Researcher: The target is a flavin reductase family protein from Streptomyces, possibly just one domain of it, and the binder is a nanobody.

Target sequence: MGGVLTGTGQTGHARDLREVLAELPTGVTVLSAMTPDGPVGMTSSAVTSLSLDPMLMLACVHRSSSTLALILEAGRFGISVLGSDAAAVSEAFAQGPPLERFRRVPYRTERGVPLLRDALAGLTCEVFDTHPGGDHTILVGRVTGAARADGAAGTPLVRHRGSYRGLG

Starting nanobody: QVKLQESGGGLVQPGGSLRLSCASSVPVSSILLMGWYRQAPGKQRELVAGITKNGDTFYADSVKGRFTISRDDAKNTVFLQMNSLTTEDTAVYYCNAKLVDRSHRSDYWGQGTQVTVSS

Here is the predicted structure of the unmutated complex.
Amino acid sequence: MGGVLTGTGQTGHARDLREVLAELPTGVTVLSAMTPDGPVGMTSSAVTSLSLDPMLMLACVHRSSSTLALILEAGRFGISVLGSDAAAVSEAFAQGPPLERFRRVPYRTERGVPLLRDALAGLTCEVFDTHPGGDHTILVGRVTGAARADGAAGTPLVRHRGSYRGLG
Amino acid sequence: QVKLQESGGGLVQPGGSLRLSCASSVPVSSILLMGWYRQAPGKQRELVAGITKNGDTFYADSVKGRFTISRDDAKNTVFLQMNSLTTEDTAVYYCNAKLVDRSHRSDYWGQGTQVTVSS
Repeated sequence: MGGVLTGTGQTGHARDLREVLAELPTGVTVLSAMTPDGPVGMTSSAVTSLSLDPMLMLACVHRSSSTLALILEAGRFGISVLGSDAAAVSEAFAQGPPLERFRRVPYRTERGVPLLRDALAGLTCEVFDTHPGGDHTILVGRVTGAARADGAAGTPLVRHRGSYRGLG
Repeated sequence: QVKLQESGGGLVQPGGSLRLSCASSVPVSSILLMGWYRQAPGKQRELVAGITKNGDTFYADSVKGRFTISRDDAKNTVFLQMNSLTTEDTAVYYCNAKLVDRSHRSDYWGQGTQVTVSS
């Protein structure tokens, strides 16, 4: 069979497309903000560099996300890049009430945002703009600070085919 | 530079309704986030409802299902429809607008409008 595999049809359409999209590997981050009631955050694999002048990051966040609403109210947010040993952290920030997610995960506060202490890299951003993207909001942040972890560099956590793995 | 004018507050009985308005001196469609906050005597100011530039809305848990935020771009006005009011909704209500201009973020506040829910 030499045909081109297509991932969509009328039956099972969303499941087939998700399997095709799962071939695109993504890094894994935690988006975070500080609120009067404490830190909040969510796992996101839809984050990328957007611009170097001005220095902008882009994140796609479901429009109904409570963490997105809190980021917009705070006006600033953090991006913590997860290392390959942090799959449990990724799961912890994917579910449950936003204020509960930081209970067992160490963080530090920098420029008014929480950053995960054990991340490979952390960025602090001010909200620059938002744009519609279907059922997601495109969140644009202007970078106000960025740092890599000191010492021996870990490898990134990667999401591919619905699973977590490292580079290799 | 940005001026916000609230209106529509007043005295209402429990179970009643009020509609607050916030007129903006700039196009509301250009504002990153507009919101309503409230402050009761002796309490911290709290977010009640917000509407984003993209039209997405969010609400404090205490008002979900009772309050609705909306926007009229032609009138440069944001509204808060407040239904099923209780005495716990008594507060000064403030309009807030967050803008970004050339990477500079600015917050603007109105002077507030009193809402009193009382028998």

Where do they meet?

Modeller: At a target helix carrying A69, L72 and E73, and a neighbouring strand running from V127 to P132. Numbering is sequential along each chain, with no antibody scheme. The structures and binding effects are a prediction model's presumably sensible guesses, and none is measured.

Researcher: The first design combines L32H, N54G, F58W and S103I. Binder L32 and N54 lie on that strand, F58 on target A69, and S103 on target R142. What happens?

Modeller: It ranks far lower than the start, with no reliable placement on the target. A polar histidine and a glycine may cost packing along the strand, but the four swaps can't be judged separately.

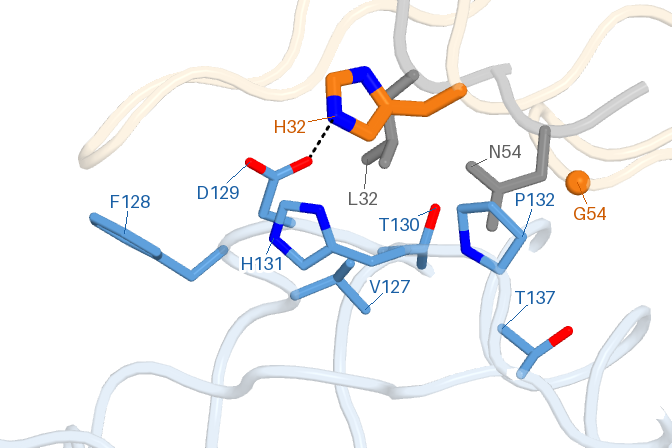
Binder swaps L32H and N54G by target V127 to P132, with old side chains gray, new ones orange and target residues blue. The close-ups each come from a single predicted structure, whose polar contacts are dashed; a bond that most other predictions lack is treated as absent in the text.

Researcher: From the start again, what about T52S, G55R, S103Y and R105S? Binder T52 grazes target L72, G55 has no regular partner, and S103 meets target R142. Binder R105 hydrogen-bonds to the target's A74 backbone and rests on G75, near R76.

Modeller: The modelled interaction gets stronger, making this the best design so far. The nanobody shifts, and its Y103 hydrogen-bonds to target D53 and lies against P54, while the other new residues make only light contact. Binder L32 gains target F128 and N54 gains backbone hydrogen bonds, though D56 and K98 lose some packing. Tyrosine's reach may help, as may removing a positive charge beside target R76.

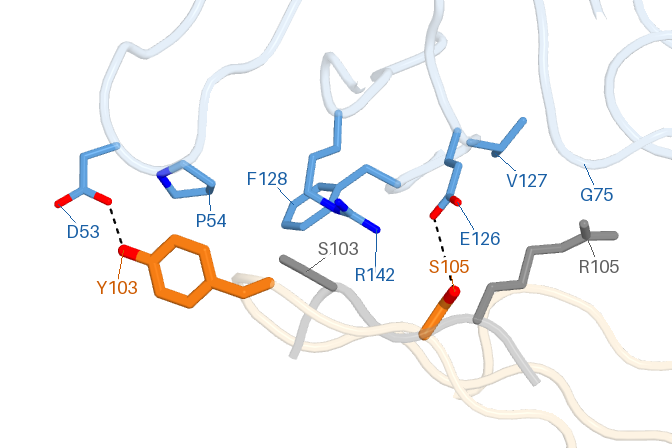
Binder swaps R105S and S103Y with target D53, P54, G75, E126 and R142.

Researcher: On that design, what do N54I and K98R do? Binder N54 sits against target T130, H131 and P132, with hydrogen bonds to R63, T130 and T137. Binder K98 now has no lasting contact.

Modeller: The pair is predicted to be helpful and is carried forward. Binder I54 keeps the backbone hydrogen bond to target R63 and fits against T130, H131, P132 and T137, while binder R98 only brushes target A74 and G75. Nonpolar packing at binder position 54 may repay the lost hydrogen bonds, though either swap could be responsible.

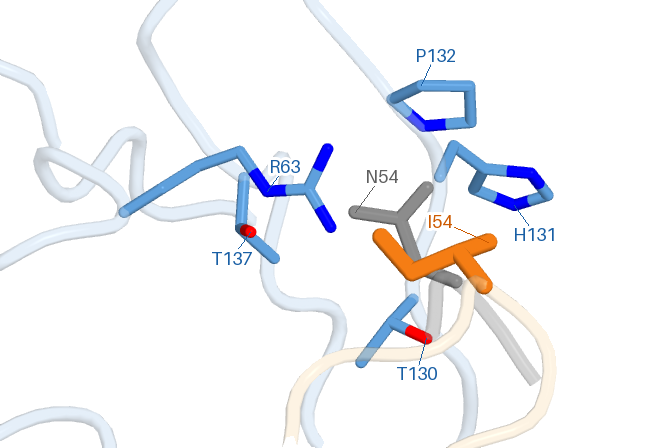
Binder swap N54I among target R63, T130, H131, P132 and T137.

Researcher: And L32F with R98H? Binder L32 covers target V127, F128 and D129, and R98 has that light touch on target A74 and G75.

Modeller: This is predicted to bind far worse than the best design so far. No trustworthy arrangement emerges, so I can only suggest that rigid rings fit poorly where leucine and flexible arginine sit.

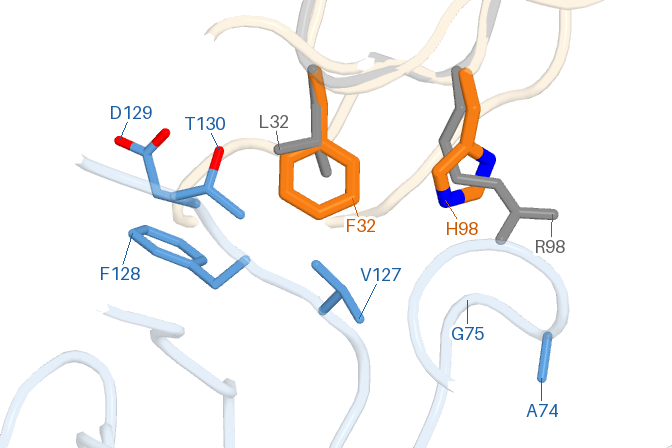
Binder swaps L32F and R98H, overlaid on the earlier pose, near target A74, G75 and V127 to T130.

Researcher: How about R98Y with Y103I? Binder R98 skims the end of the target helix, and Y103 engages target D53 and P54.

Modeller: It underperforms badly in silico and has no dependable pose. Isoleucine cannot make tyrosine's side-chain hydrogen bond, and a ring at binder position 98 may crowd the helix end. This design alone can't separate those ideas.

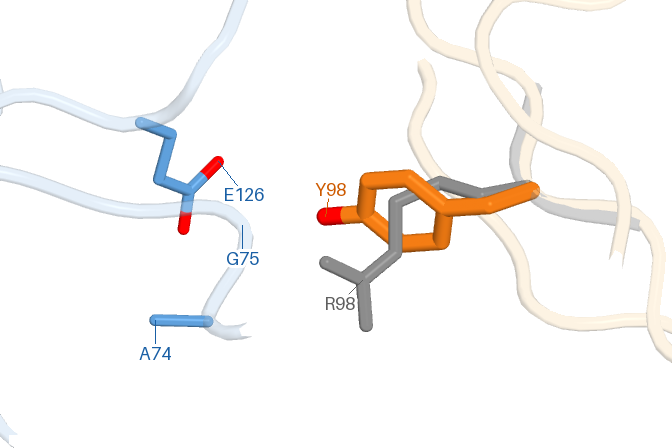
Binder swap R98Y, overlaid on the earlier pose, near target A74, G75 and E126.

Researcher: Next are D56W and Y103D. Binder D56 forms a salt bridge with target R63, touches L72 and hydrogen-bonds to T137. Binder Y103 meets target D53 and P54.

Modeller: The modelled interaction gets much weaker, and the nanobody's position is uncertain. Plausibly, tryptophan removes a useful charge pair, while the new aspartate repels target D53.

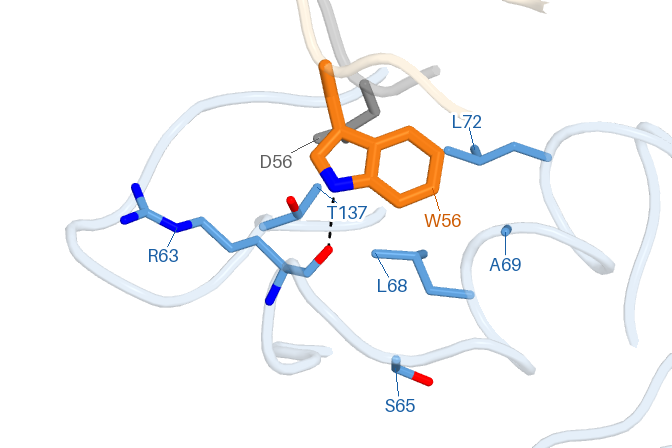
Binder swap D56W beside target R63, L68, L72 and T137.

Researcher: What of L32S and R102S? Binder L32 lies on the strand. Binder R102 pairs with the charge of target D53, hydrogen-bonds to its backbone and leans on P54.

Modeller: Together they are predicted to be very harmful, leaving no clear binding geometry. Serine is probably too small and polar to replace leucine's packing, and it lacks arginine's reach and charge.

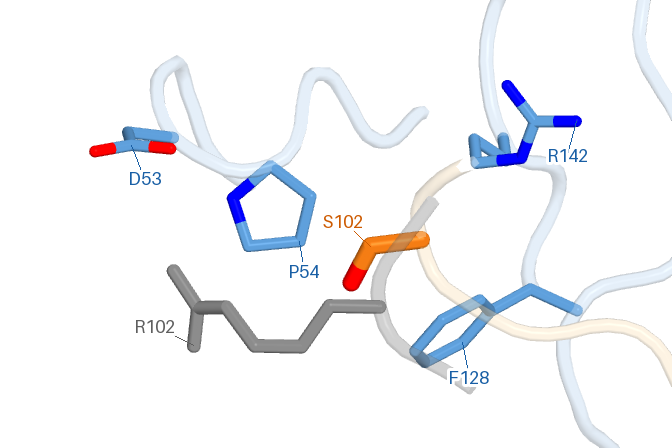
Binder swap R102S with target D53, P54, F128 and R142.

Researcher: Suppose the swaps are D56G and F58Y. Binder D56 holds target R63, L72 and T137, and F58 rests on target A69, L72 and E73.

Modeller: That design ranks far lower, without a settled pose. Glycine gives up the salt bridge, as tryptophan does, which may be the common problem. Tyrosine's added hydroxyl could also sit badly against the helix.

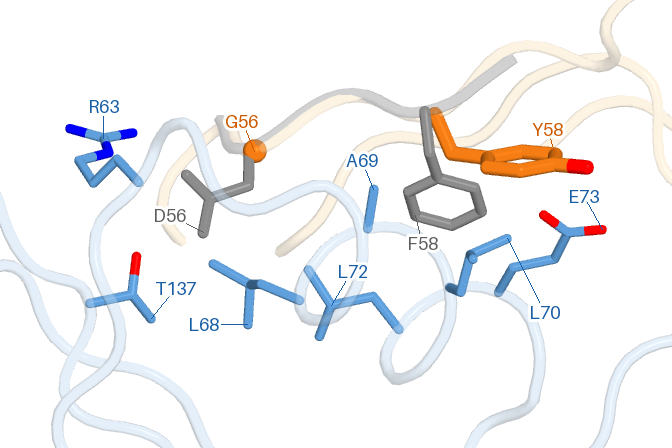
Binder swaps D56G and F58Y, overlaid on the earlier pose, by target R63, A69, L72 and E73.

Researcher: What about L32F, S52P, Y103F and S105L? Binder L32 meets the strand, and Y103 meets target D53 and P54. Binder S52 just reaches target T130, and S105 grazes target E126 and R142.

Modeller: Predicted binding is far worse, and no new contacts can be trusted. Phenylalanine at binder position 103 lacks the hydrogen-bonding hydroxyl, and proline could distort CDR2, but any of the four might contribute.

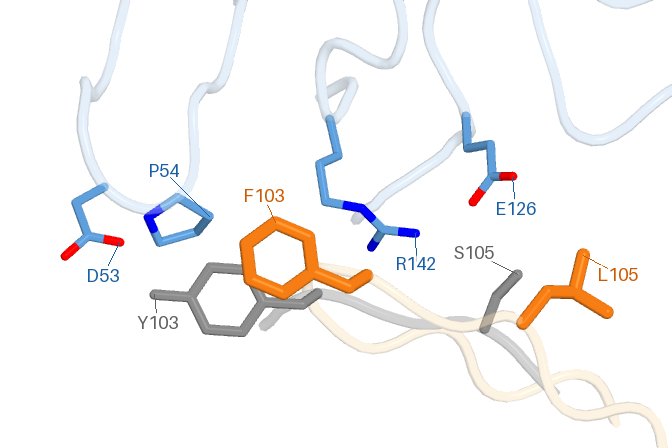
Binder swaps Y103F and S105L, overlaid on the earlier pose, by target D53, P54, E126 and R142.

Researcher: And L32V with R98Y, changing the leucine on target V127 to D129 and the arginine beside target A74 and G75?

Modeller: It underperforms by a wide margin in silico, with no convincing placement. Valine stays nonpolar but may be too short to cover the strand, and R98Y is again a suspect.

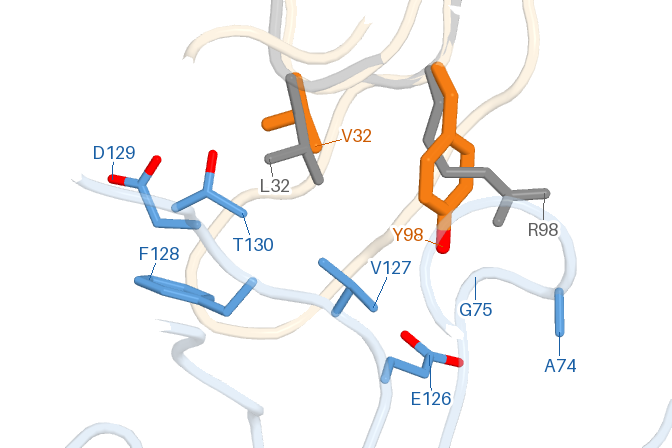
Binder swaps L32V and R98Y, overlaid on the earlier pose, near target A74, G75 and E126 to T130.

Researcher: How do L32W and I54V fare? Binder L32 covers target V127 to D129, while I54 covers target T130 to P132 and T137 and bonds to R63.

Modeller: They rank far below the best design so far. Binder W32 keeps target V127 but trades F128 and D129 for L72 and G75. Binder V54 loses target T137 and R63. In CDR3, R98 gains a hydrogen bond to the target's E73 backbone, but D101 and R102 lose backbone bonds with target R142 and D53. Poorer coverage of the strand is a likely cause.

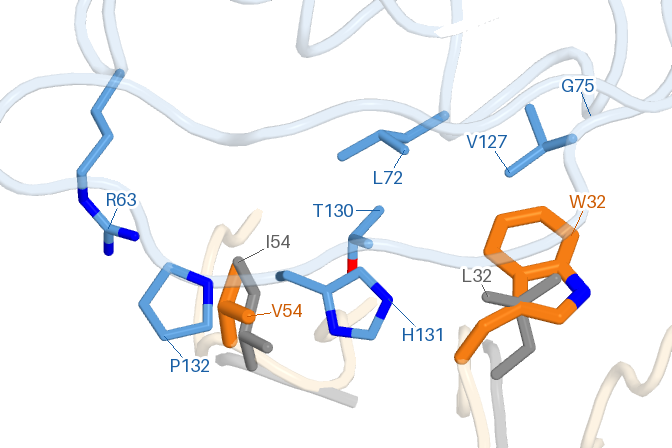
Binder swaps I54V and L32W with target R63, L72, G75, V127 and T130 to P132.

Researcher: Then R102Y and S105N? Binder R102 has its salt bridge to target D53, and S105 lightly touches target E126 and R142.

Modeller: The modelled interaction gets weaker. Binder Y102 hydrogen-bonds to target D53 and R142, and N105 to target V127 and R142. However, the salt bridge goes, and binder Y103 loses target D53 and P54. The new bonds apparently don't make up for that.

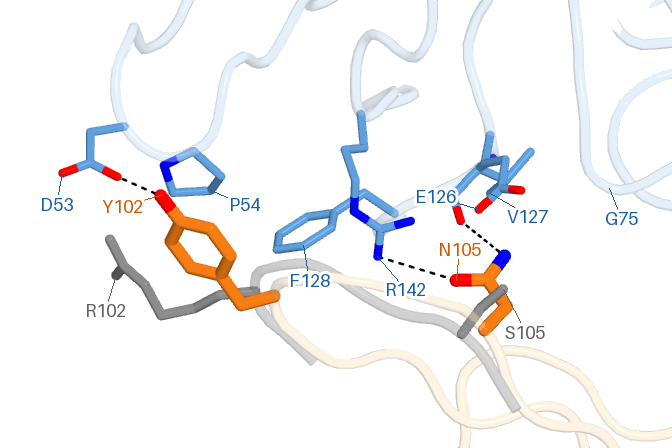
Binder swaps R102Y and S105N with target D53, P54, V127 and R142.

Researcher: What if R98Y comes with Y103N? The old residues touch the target's helix end and its D53 and P54, respectively.

Modeller: The combination is predicted to be very harmful and yields no credible pose. Asparagine may fall short of target D53, but R98Y has now accompanied large drops with three different partners, which casts suspicion on it.

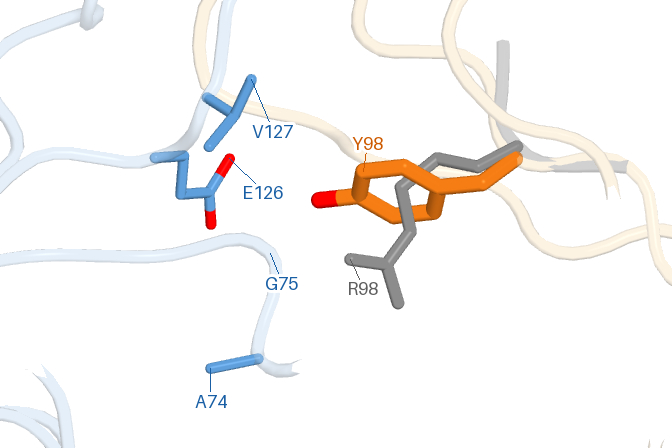
Binder swap R98Y, overlaid on the earlier pose, near target A74, G75, E126 and V127.

Researcher: And L32F with I54V, where the binder's leucine and isoleucine together span target V127 to P132?

Modeller: This is predicted to bind much worse, with its position unresolved. As with L32W and I54V, staying hydrophobic seems insufficient, so shape probably matters at one or both positions.

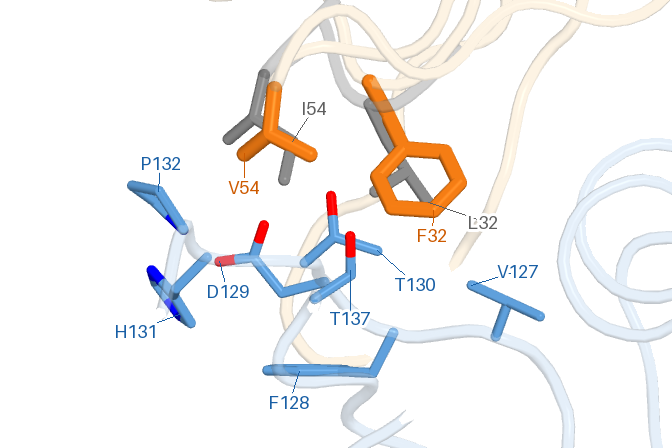
Binder swaps I54V and L32F along target V127 to P132 and T137.

Researcher: What about L33I and R55D? Binder L33 rests on target L72, and R55 makes glancing contact with target R63.

Modeller: This outperforms the best design so far in silico and takes its place. Binder I33 still meets target L72, D55 only grazes target R63, and D101 loses a backbone hydrogen bond to target R142, so the contacts don't explain the gain. A negative charge near target R63 may suit better than a positive one, or isoleucine may fit more snugly.

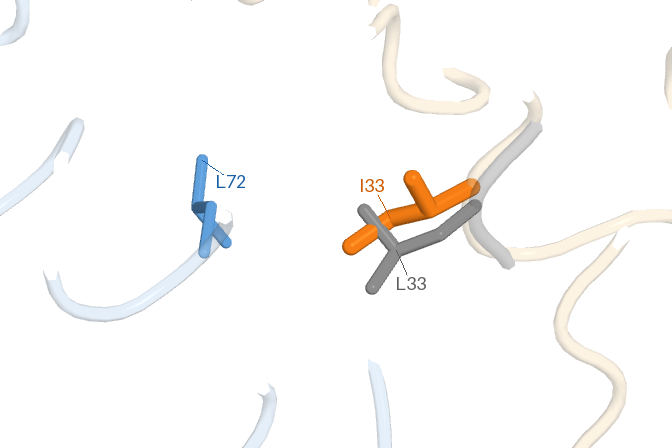
Binder swap L33I beside target L72.

Researcher: From there, what do D101N and Y103I do? Binder D101 brushes target F128. Binder Y103 meets target D53 and P54 and has a backbone hydrogen bond to R142.

Modeller: They are predicted to be harmless, ranking about the same, and aren't kept. Binder N101 skims target F128 and R142, I103 retains only the backbone bond, and R102 loses part of its hold on target D53 and P54. Tyrosine therefore looks dispensable here, which points further toward R98Y in its earlier pairing with Y103I.

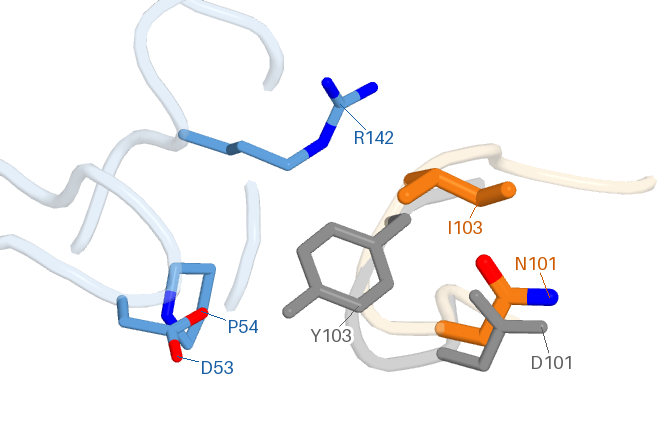
Binder swaps Y103I and D101N with target D53, P54 and R142.

Researcher: And S52E with R102P? Binder S52 lightly touches target T130, while R102 engages target D53 and P54.

Modeller: The design ranks far lower, and no reliable complex emerges. Proline removes the salt bridge and may bend CDR3, while glutamate may be too large for serine's place.

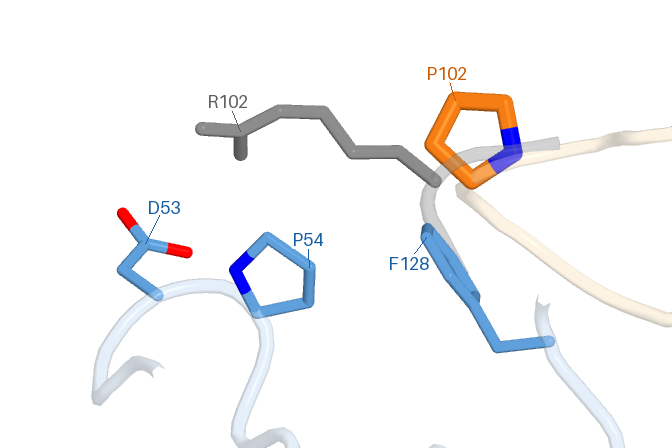
Binder swap R102P, overlaid on the earlier pose, by target D53, P54 and F128.

Researcher: Which design comes out best overall?

Modeller: The one carrying L33I, T52S, N54I, G55D, K98R, S103Y and R105S relative to the start. It is predicted to bind far better than the starting nanobody, and its interface is modelled with confidence.

Its sequence: QVKLQESGGGLVQPGGSLRLSCASSVPVSSILIMGWYRQAPGKQRELVAGISKIDDTFYADSVKGRFTISRDDAKNTVFLQMNSLTTEDTAVYYCNARLVDRYHSSDYWGQGTQVTVSS

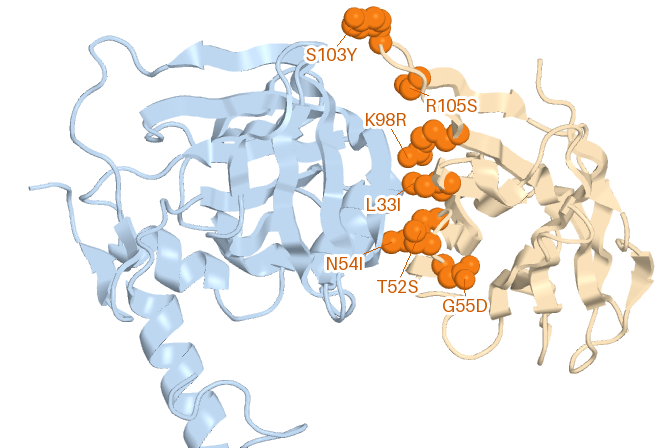
The whole final complex, with the target pale blue, the binder pale orange and side chains that differ from the start as orange spheres.

Researcher: So what does this target want from a binder?

Modeller: The predictions favor well-fitted nonpolar side chains flanked by complementary charges. Aliphatic binder residues L32, I54 and V100 cover the target strand, while I33, L47 and aromatic F58 cover the helix around target L72 and E73. Binder K53 pairs with target D129, binder D56 with target R63, and binder R102 with target D53. Tyrosine suits binder position 103, though isoleucine is tolerated alongside D101N, and small serines suit positions 52 and 105.

The predictions disfavor designs that replace binder L32, shorten I54, put a ring at 98, remove the charge at 56 or 102, or put proline at 52 or 102. Every swap comes with at least one other, so each of these single-position preferences remains an inference.